Student: This site on a glutathione-dependent peroxiredoxin is mostly loops, with oily side chains close to acidic ones. How does a nanobody cover the oily parts without stranding the charges?

The target: MVIKVGEKIPSSNFKVLKGETPITISSEELFSNKKTVLFSVPGAFTPKSTNDQVPSYLKKADEIFSLGIEKIYCVSVNDSFVMDAWSKHCKVNGKILMLADGHCEFFTNIGLEMDCTRFTLGYRCERFSMIIDDDIVKSLNVEEPGGPVDISSAKVIVEQLKNENSRK

The starting nanobody: QVQLVESGGGLVQPRGSLRLSCAASGFTDDILVMSWYRQAPGKEREMVSTIRSNNGRINYSDSVKGRFTISRDNAKNTVYLHMNSLKPEDTAVYYCNAWNFGDSPWGQGTQVTVSS

Structure prediction before any mutation:
């Protein structure tokens, strides 16, 4: 069942590569007591992720931070070694933290996994973005696959953050 | 080298029907998603329908639900869009797309014009 706006992010663990060492970071460490943006990619190095989605977040990163966001996360099922190499390829330079959900546990717990075993890709994820405030989902934007990167882009996240601030 | 060729467009009266076809070449048998998009003059390209092979899921935009049907013939690597109860608002260039995690170029599209 897909997670809904207003629901709490379920407990999960992610891997990140620090230097050459994989370390575990909990969902509590990532999402509790802060406001964050998270977006997913179906796979590191895939064309739309590399050429469209990640660049959109890099272009808008400083604006996103200025709107009250402490961290920007990118999550995929690829392991932390792959995610680190991809981070360097994309030249994210610390603006985006690349998270590995290597068992597809996080995606499965939020109902956004995609079974690609028939295509020898294992379990993957839908392409989506979220605003998360102190473990609570404030927005969720899920793409239909195959189309352009649109509602999960940084542009839409910025619009949503500005709309939240205007209502207050 | 993946190529997508749309066909079946034309001029039709309101409440009429059309069947669009998209022939795909250069694919293996591992295409995950096939879809139809459309673009009216001065508007952004929008999703019309998708069909997934991993779980059989079909989605339609709200504007076409109950009127359009997507189908796929794997033996011919072809996706169809059966359009019924056509309205002037359906006037657009219709594009198909095929996706399996890589890029797929858009085809040239096929024009559908619903006269008023």
């Amino acid at each position: 069942m897909v997670i809904k706006v207003g629901e709490k992010i379920p407990s999960s663990n992610f891997k990140v590569l620090k230097g050459e060492t994989p370390i575990t970071i909990s969902s509590e460490e990532l999402f509790s007591n802060k406001k964050t943006v998270l977006f997913s990619v179906p796979g590191a190095f895939t064309p739309k992720s590399t050429n469209d989605q990640v660049p959109s977040y890099l272009k808008k990163a400083d604006e996103i931070f200025s709107l009250g966001i402490e961290k920007i996360y990118c999550v995929s099922v690829n392991d932390s070694f792959v995610m680190d190499a991809w981070s360097k390829h994309c030249k994210v330079n610390g603006k985006i933290l690349m998270l590995a959900d290597g068992h597809c546990e996080f995606f499965t717990n939020i109902g956004l996994e995609m079974d690609c075993t028939r295509f020898t890709l294992g379990y993957r994820c839908e392409r989506f973005s979220m605003i998360i405030d102190d473990d609570i989902v404030k927005s969720l934007n899920v793409e239909e696959p195959g189309g352009p990167v649109d509602i999960s882009s940084a542009k839409v996240i910025v619009e949503q953050l500005k709309n939240e601030n205007s209502r207050k | 080298q993946v190529q997508l060729v749309e066909s079946g467009g034309g001029l039709v009266q309101p409440r009429g029907s059309l069947r669009l076809s998209c022939a795909a070449s250069g694919f293996t048998d591992d295409i995950l998603v096939m879809s139809w998009y459309r673009q009216a003059p001065g508007k952004e390209r929008e999703m019309v329908s998708t069909i997934r092979s991993n779980n059989g899921r079909i989605n339609y935009s709200d504007s076409v639900k109950g009127r359009f049907t997507i189908s796929r013939d794997n033996a011919k690597n072809t996706v169809y869009l059966h359009m019924n109860s056509l309205k002037p608002e359906d006037t657009a260039v219709y594009y198909c797309n095929a996706w399996n995690f890589g890029d797929s170029p858009w085809g040239q599209g096929t024009q559908v014009t619903v006269s008023s």

Tutor: It needs nonpolar contact in some places and polar partners in others. All structures and binding effects here are predictions from modelled interfaces, not measurements. Numbering runs sequentially along each chain, not by an antibody scheme. Every mutation is in the binder, and each step starts from the incumbent, the best design so far.

Student: What happens with Gly102 to Leu and Asp103 to Gly?

Tutor: Predicted binding is greatly reduced. In the binder's CDR3 loop, Gly102 grazes the target's Pro47 and Asp103 rests against it. The variant has no reliable pose, so its contacts are unknown; shifting bulk and flexibility along the loop may disturb it.

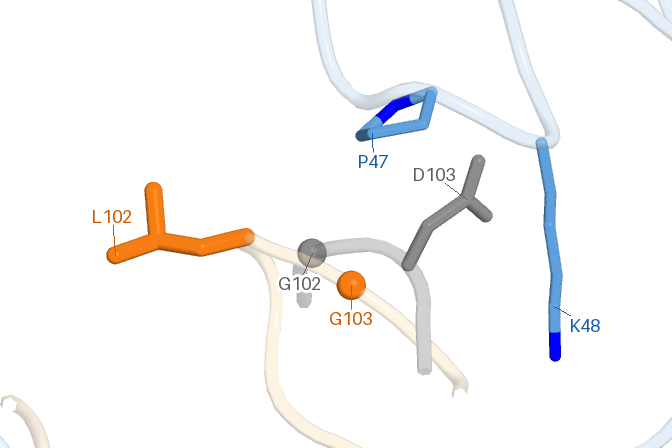
Gly102 to Leu and Asp103 to Gly near target Pro47 and Lys48, with old side chains gray, new ones orange and target residues blue. The close-ups each come from a single predicted structure, whose polar contacts are dashed; the discussion ignores those that don't recur across predictions.

Student: And Asn59 to Lys, Trp99 to Leu and Gly102 to Leu?

Tutor: That is expected to be a much weaker binder, with no dependable placement. The binder's Asn59, in CDR2, hydrogen-bonds to target Glu144, while CDR3's Trp99 covers target Pro42, Pro145 and Gly146. Leucine probably cannot replace so broad a ring.

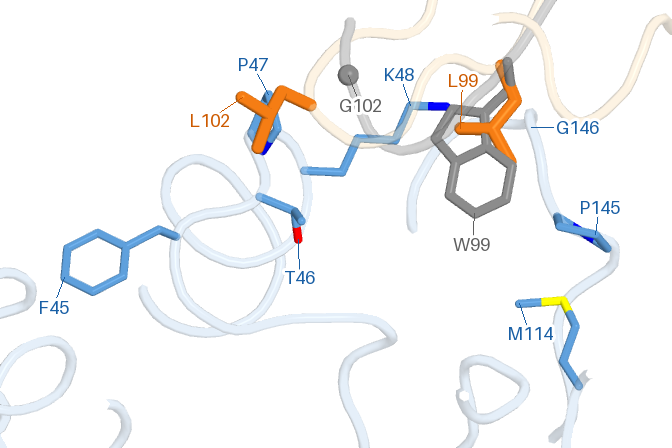
Trp99 to Leu and Gly102 to Leu near target Pro47, Pro145 and Gly146.

Student: Gly102 to Asp with Asp103 to Gly?

Tutor: The swap is predicted to weaken binding sharply, and the pose becomes uncertain. Net charge is unchanged, so loop shape or the acid's placement near target Pro47 may matter.

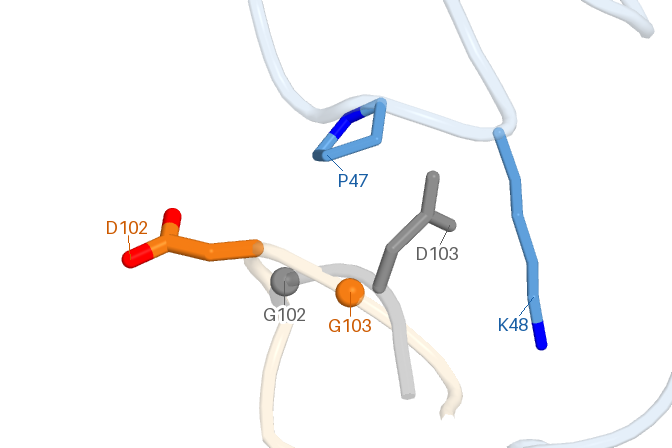
Gly102 to Asp and Asp103 to Gly near target Pro47 and Lys48.

Student: What about Val33 to Arg, Ser53 to Asn and Asp103 to Gly?

Tutor: It is predicted to bind far more weakly, without a settled pose. CDR1's Val33 touches target Pro145, an awkward place for a long, charged chain. The backbone of the binder's Ser53 hydrogen-bonds to target Arg118.

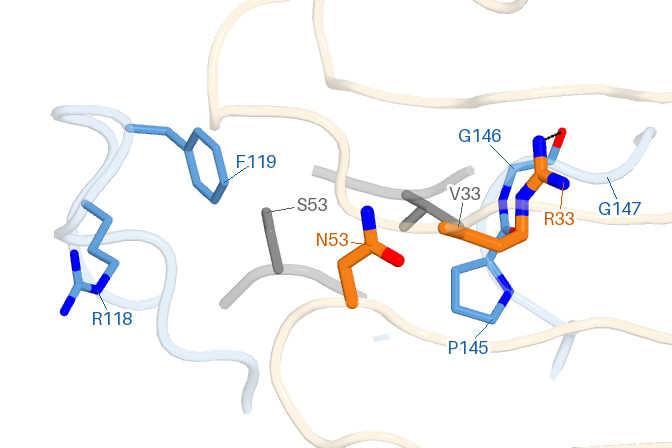
Val33 to Arg and Ser53 to Asn near target Arg118 and Pro145.

Student: Leu32 to Arg, Thr50 to Leu and Asp103 to Leu?

Tutor: Predicted binding falls steeply, and no clear complex emerges. CDR1's Leu32 lies against target Phe119, and CDR2's Thr50 hydrogen-bonds to target Glu144. Putting charge at an oily contact and grease at a polar one plausibly spoils both.

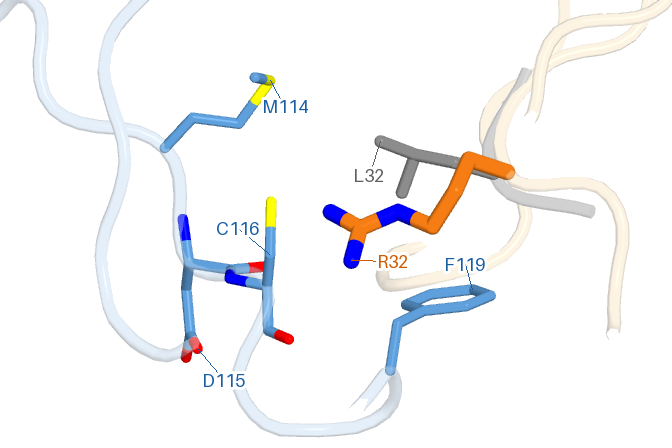
Leu32 to Arg near target Met114 and Phe119.

Student: How do Arg57 to Tyr and Trp99 to Thr fare?

Tutor: They are predicted to weaken binding greatly, leaving the pose unresolved. Tyrosine cannot reproduce the salt bridge from CDR2's Arg57 to target Glu144, and threonine offers the target's prolines little surface.

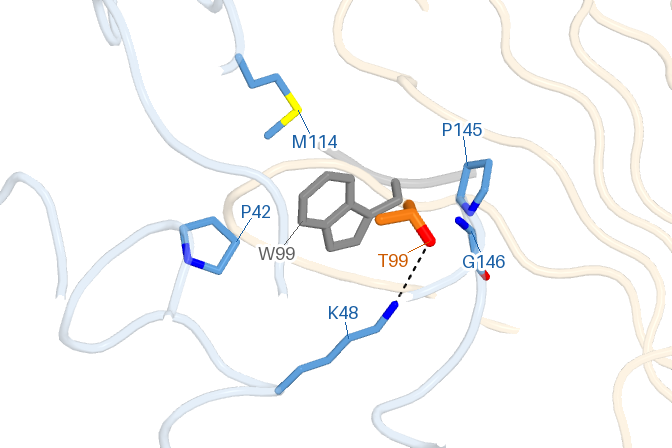
Trp99 to Thr near target Pro42, Pro145 and Gly146.

Student: Val33 to Thr, Asn97 to Lys and Gly102 to Asp?

Tutor: Expect a much weaker binder, again without a trustworthy pose. CDR3's Asn97 only brushes target Gly146 and Gly147. Two new charges and a hydroxyl may be costly beside glycines and prolines.

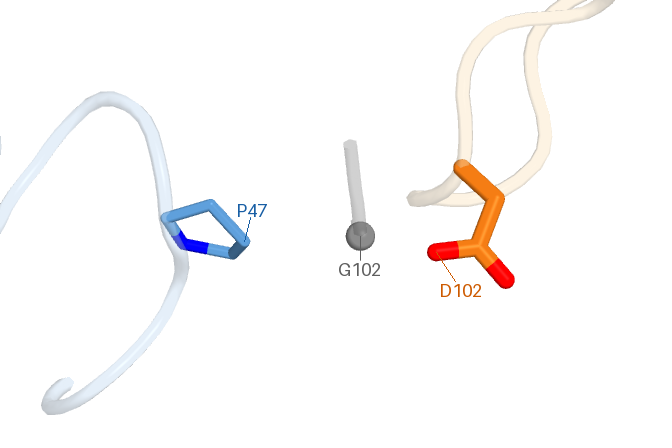
Gly102 to Asp near target Pro47.

Student: Phe101 to Asn with Asp103 to Val?

Tutor: Predicted binding is sharply reduced, with no convincing placement. CDR3's Phe101 nestles among target Pro42, Thr46, Met114, Cys116, Leu121 and Arg124. An amide probably suits that largely nonpolar pocket poorly.

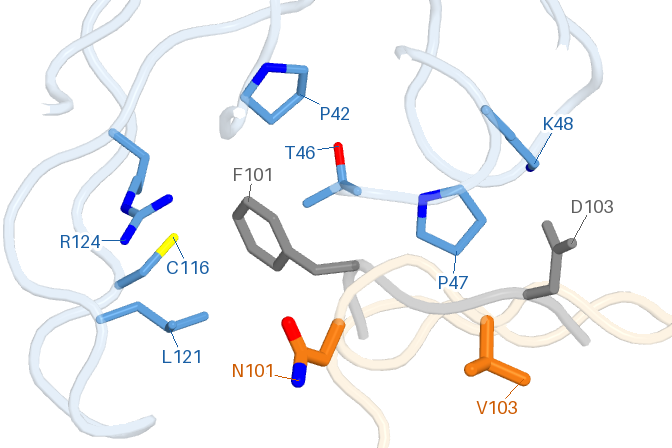
Phe101 to Asn and Asp103 to Val near target Pro42, Pro47 and Leu121.

Student: Asp30 to Asn, Thr50 to Asp and Phe101 to Glu?

Tutor: This variant is predicted to bind much more weakly, and its pose is unclear. CDR1's Asp30 touches target Phe119, and asparagine is a mild replacement. Likelier culprits are one acid facing target Glu144 and another in the oily pocket.

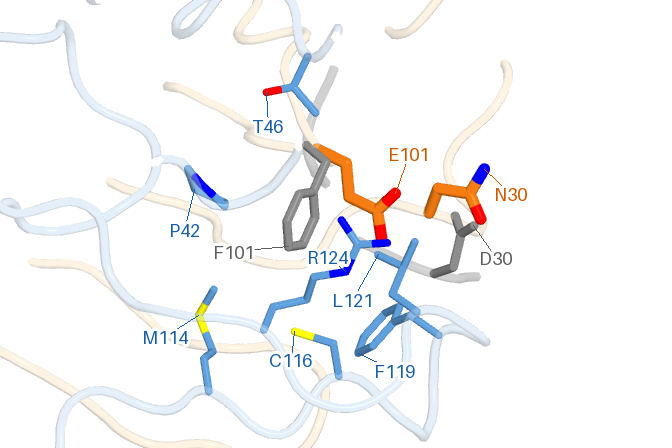
Phe101 to Glu and Asp30 to Asn near target Met114, Phe119 and Leu121.

Student: Asp30 to Leu, Ile31 to Met and Asn54 to Gln?

Tutor: Together they are predicted to weaken binding severely, with no firm pose. CDR1's Ile31 skims target Phe119, and CDR2's Asn54 hydrogen-bonds to the backbone of target Asp115. These contacts don't explain the loss.

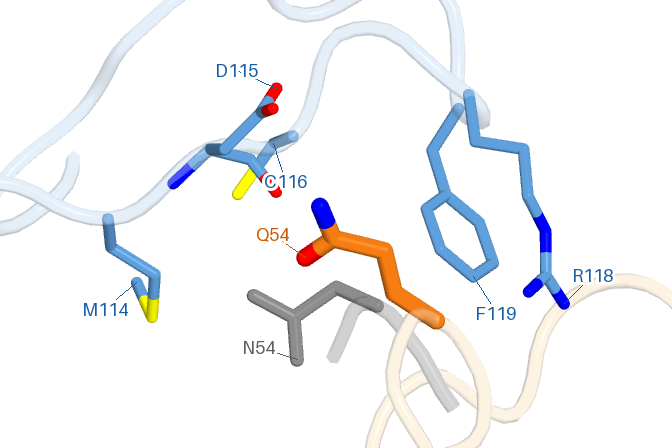
Asn54 to Gln near target Asp115 and Arg118.

Student: Ile31 to Val, Thr50 to His and Arg52 to Tyr?

Tutor: Predicted binding is much reduced, and the docking is uncertain. CDR2's Arg52 forms a salt bridge with target Glu126 and leans on target Pro145. Tyrosine lacks that charge, and histidine may crowd the neighbouring target Glu144.

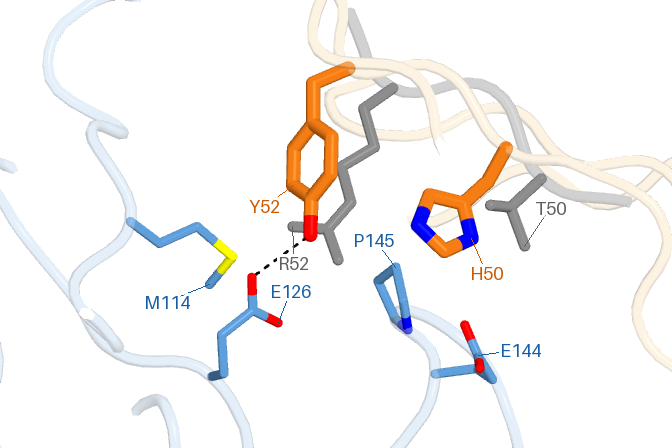
Arg52 to Tyr and Thr50 to His near target Glu126 and Glu144.

Student: Asn54 to Gln with Phe101 to Pro?

Tutor: Predicted binding is improved, and this becomes the incumbent. The binder's Gln54 keeps the backbone hydrogen bond and also nestles against target Asp115. Its Pro101 touches target Phe119 and Leu121, staying nonpolar and perhaps stiffening the loop.

The pose shifts: the binder's Asp29 and Asn100 reach target Phe119, and its Leu32 reaches target Met114. Meanwhile its Asp30 leaves Phe119, and framework Tyr37 stops resting on target Gly147 and Pro148. Neither mutation is isolated, and Gln54 also appeared in an earlier losing step.

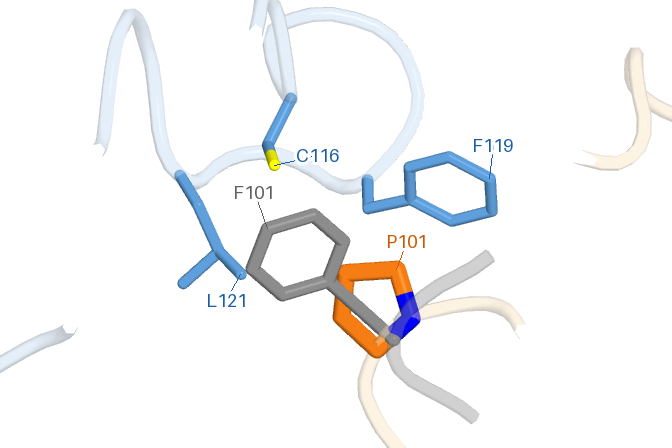
Phe101 to Pro near target Cys116, Phe119 and Leu121.

Student: Asp29 to Ile, Leu32 to His and Arg52 to Leu?

Tutor: That is expected to be a far weaker binder, with no reliable pose. The binder's Arg52 now bridges target Glu126 and Glu144 and hydrogen-bonds to the backbone of target Glu143; leucine can do none of this. Histidine also brings polarity to target Met114 and Phe119.

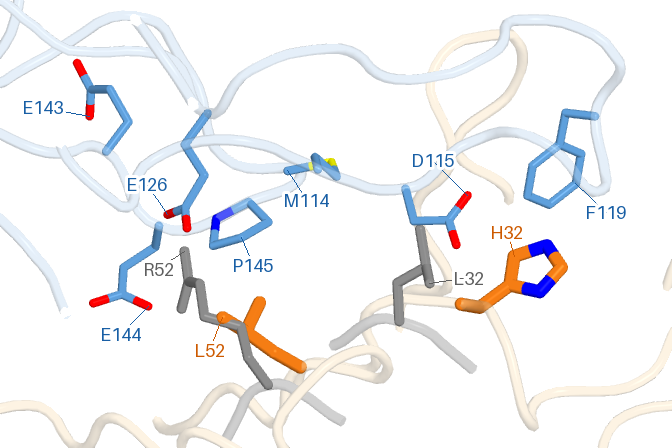
Arg52 to Leu and Leu32 to His near target Phe119, Glu126 and Glu144.

Student: Asn59 to Tyr and Trp99 to Val?

Tutor: They are predicted to weaken binding markedly, leaving the placement in doubt. The binder's Trp99 now spans target Met114 and Pro145, probably too far for valine, and tyrosine may disrupt the hydrogen bond to target Glu144.

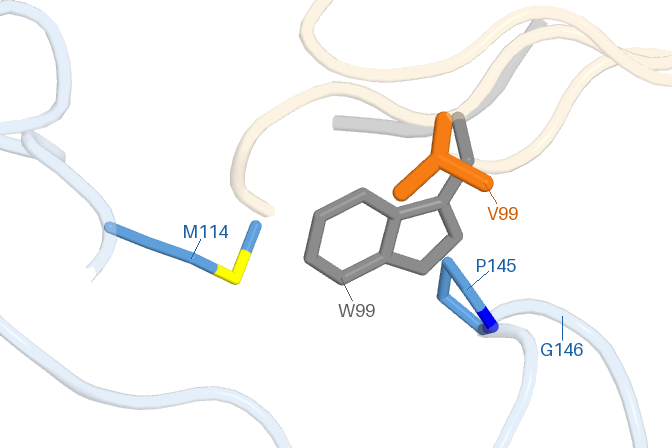
Trp99 to Val near target Met114 and Pro145.

Student: Asp29 to Ser, Gly102 to Ala and Ser104 to Asn?

Tutor: These are predicted to strengthen binding, and all three are carried forward. In CDR1, Ser29 keeps the contact with target Phe119, without a charge. In CDR3, Ala102 reaches that ring where glycine had no steady contact, and Asn104 hydrogen-bonds to the backbone of target Gly146, which serine only grazed. Any of these could contribute.

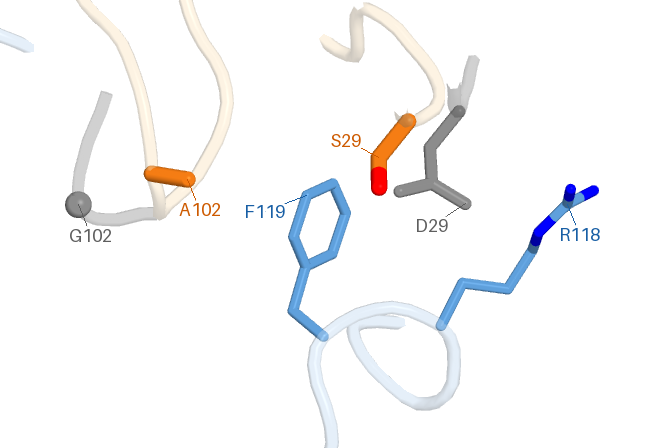
Asp29 to Ser and Gly102 to Ala near target Arg118 and Phe119.

Student: Ser29 to Trp, Asn100 to Met and Pro101 to Val?

Tutor: It is predicted to bind far more weakly. The binder's Trp29 meets target Arg118 instead of Phe119, its Met100 only skims Phe119, and its Val101 keeps that ring but loses target Cys116 and Leu121. Its Trp99 gains target Gly146, but the contacts from Ala102 and Asn104 disappear. Loop shape seems to matter more than added grease.

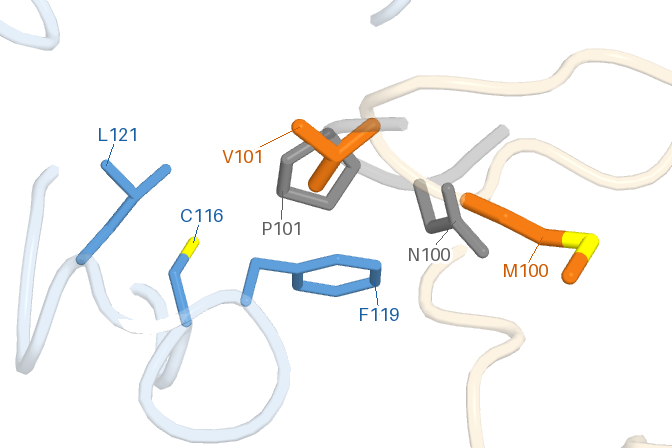
Pro101 to Val and Asn100 to Met near target Cys116, Phe119 and Leu121.

Student: Asp30 to Tyr, Ser53 to Thr and Asp103 to Ser?

Tutor: This is expected to be a stronger binder, and it replaces the incumbent. The binder's Asp30, by now salt-bridged to target Arg118, gives way to a ring lying against both Arg118 and Phe119. The backbone of the binder's Ser29 gains a hydrogen bond to Arg118, though that serine leaves Phe119. Binder positions 53 and 103 have no steady contact before or after, so the tyrosine is the likeliest contributor, though it is not isolated.

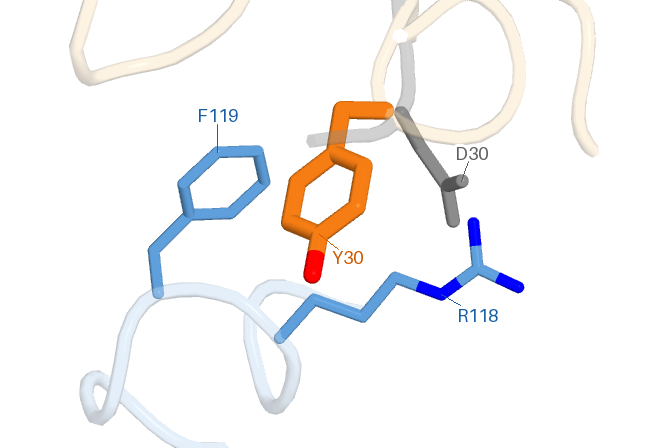
Asp30 to Tyr near target Arg118 and Phe119.

Student: Tyr30 to Trp, Asn59 to Arg and Asn104 to Tyr?

Tutor: Predicted binding is reduced, so the incumbent stays. The binder's Trp30 touches the same residues as tyrosine, and its Tyr104 rests on target Gly146, which Asn104 now only brushes. Its Arg59 trades a hydrogen bond to target Glu144 for a salt bridge and bonds to the backbone of target Val142. The Ser29 hydrogen bond is lost, but the contacts don't fully explain the decline.

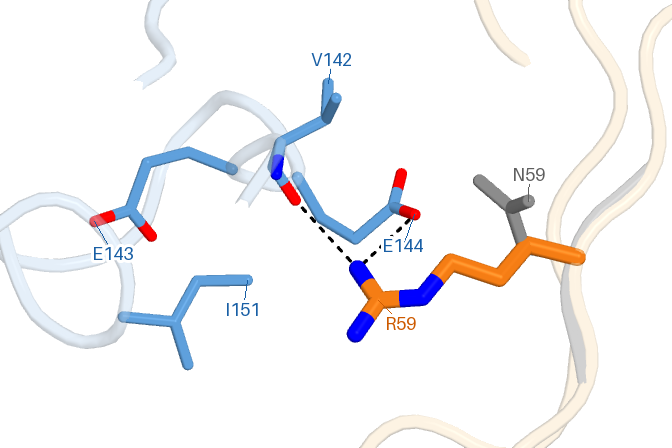
Asn59 to Arg near target Val142 and Glu144.

Student: Which design is best overall?

Tutor: The one carrying Ser29, Tyr30, Thr53, Gln54, Pro101, Ala102, Ser103 and Asn104. It is predicted to bind much more tightly than the start, with a confidently modelled interface.

Its sequence: QVQLVESGGGLVQPRGSLRLSCAASGFTSYILVMSWYRQAPGKEREMVSTIRTQNGRINYSDSVKGRFTISRDNAKNTVYLHMNSLKPEDTAVYYCNAWNPASNPWGQGTQVTVSS

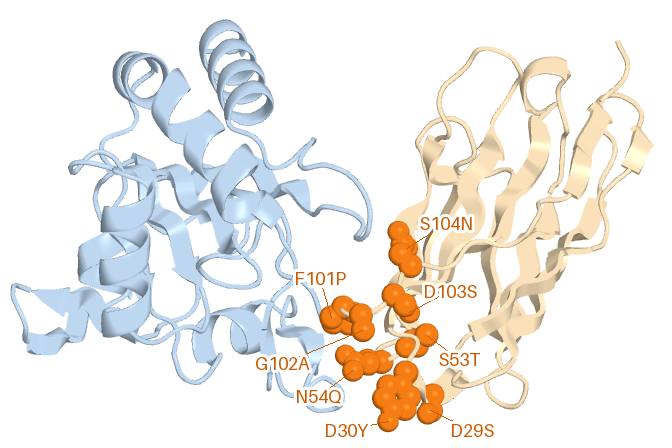
The final complex, with the target pale blue, the binder pale orange and side chains that differ from the start as orange spheres.

Student: So what does this target want?

Tutor: The predictions favor a close-fitting rim around target Phe119, built from the binder's Tyr30, Leu32, Asn100, Pro101 and Ala102. They favor a broad ring at binder position 99 across target Met114 and Pro145, with a small nonpolar Val33 alongside. For target Glu126 and Glu144, they favor the binder's Arg52 and Arg57, supported by compact hydrogen bonders, Thr50 and Asn59. The binder's Gln54 supplies an amide for the backbone of target Asp115.

They disfavor removing those arginines, shrinking Trp99, putting charges into oily contacts and adding bulk to the CDR3 turn. Because the mutations always came in groups, each single-position preference remains an inference.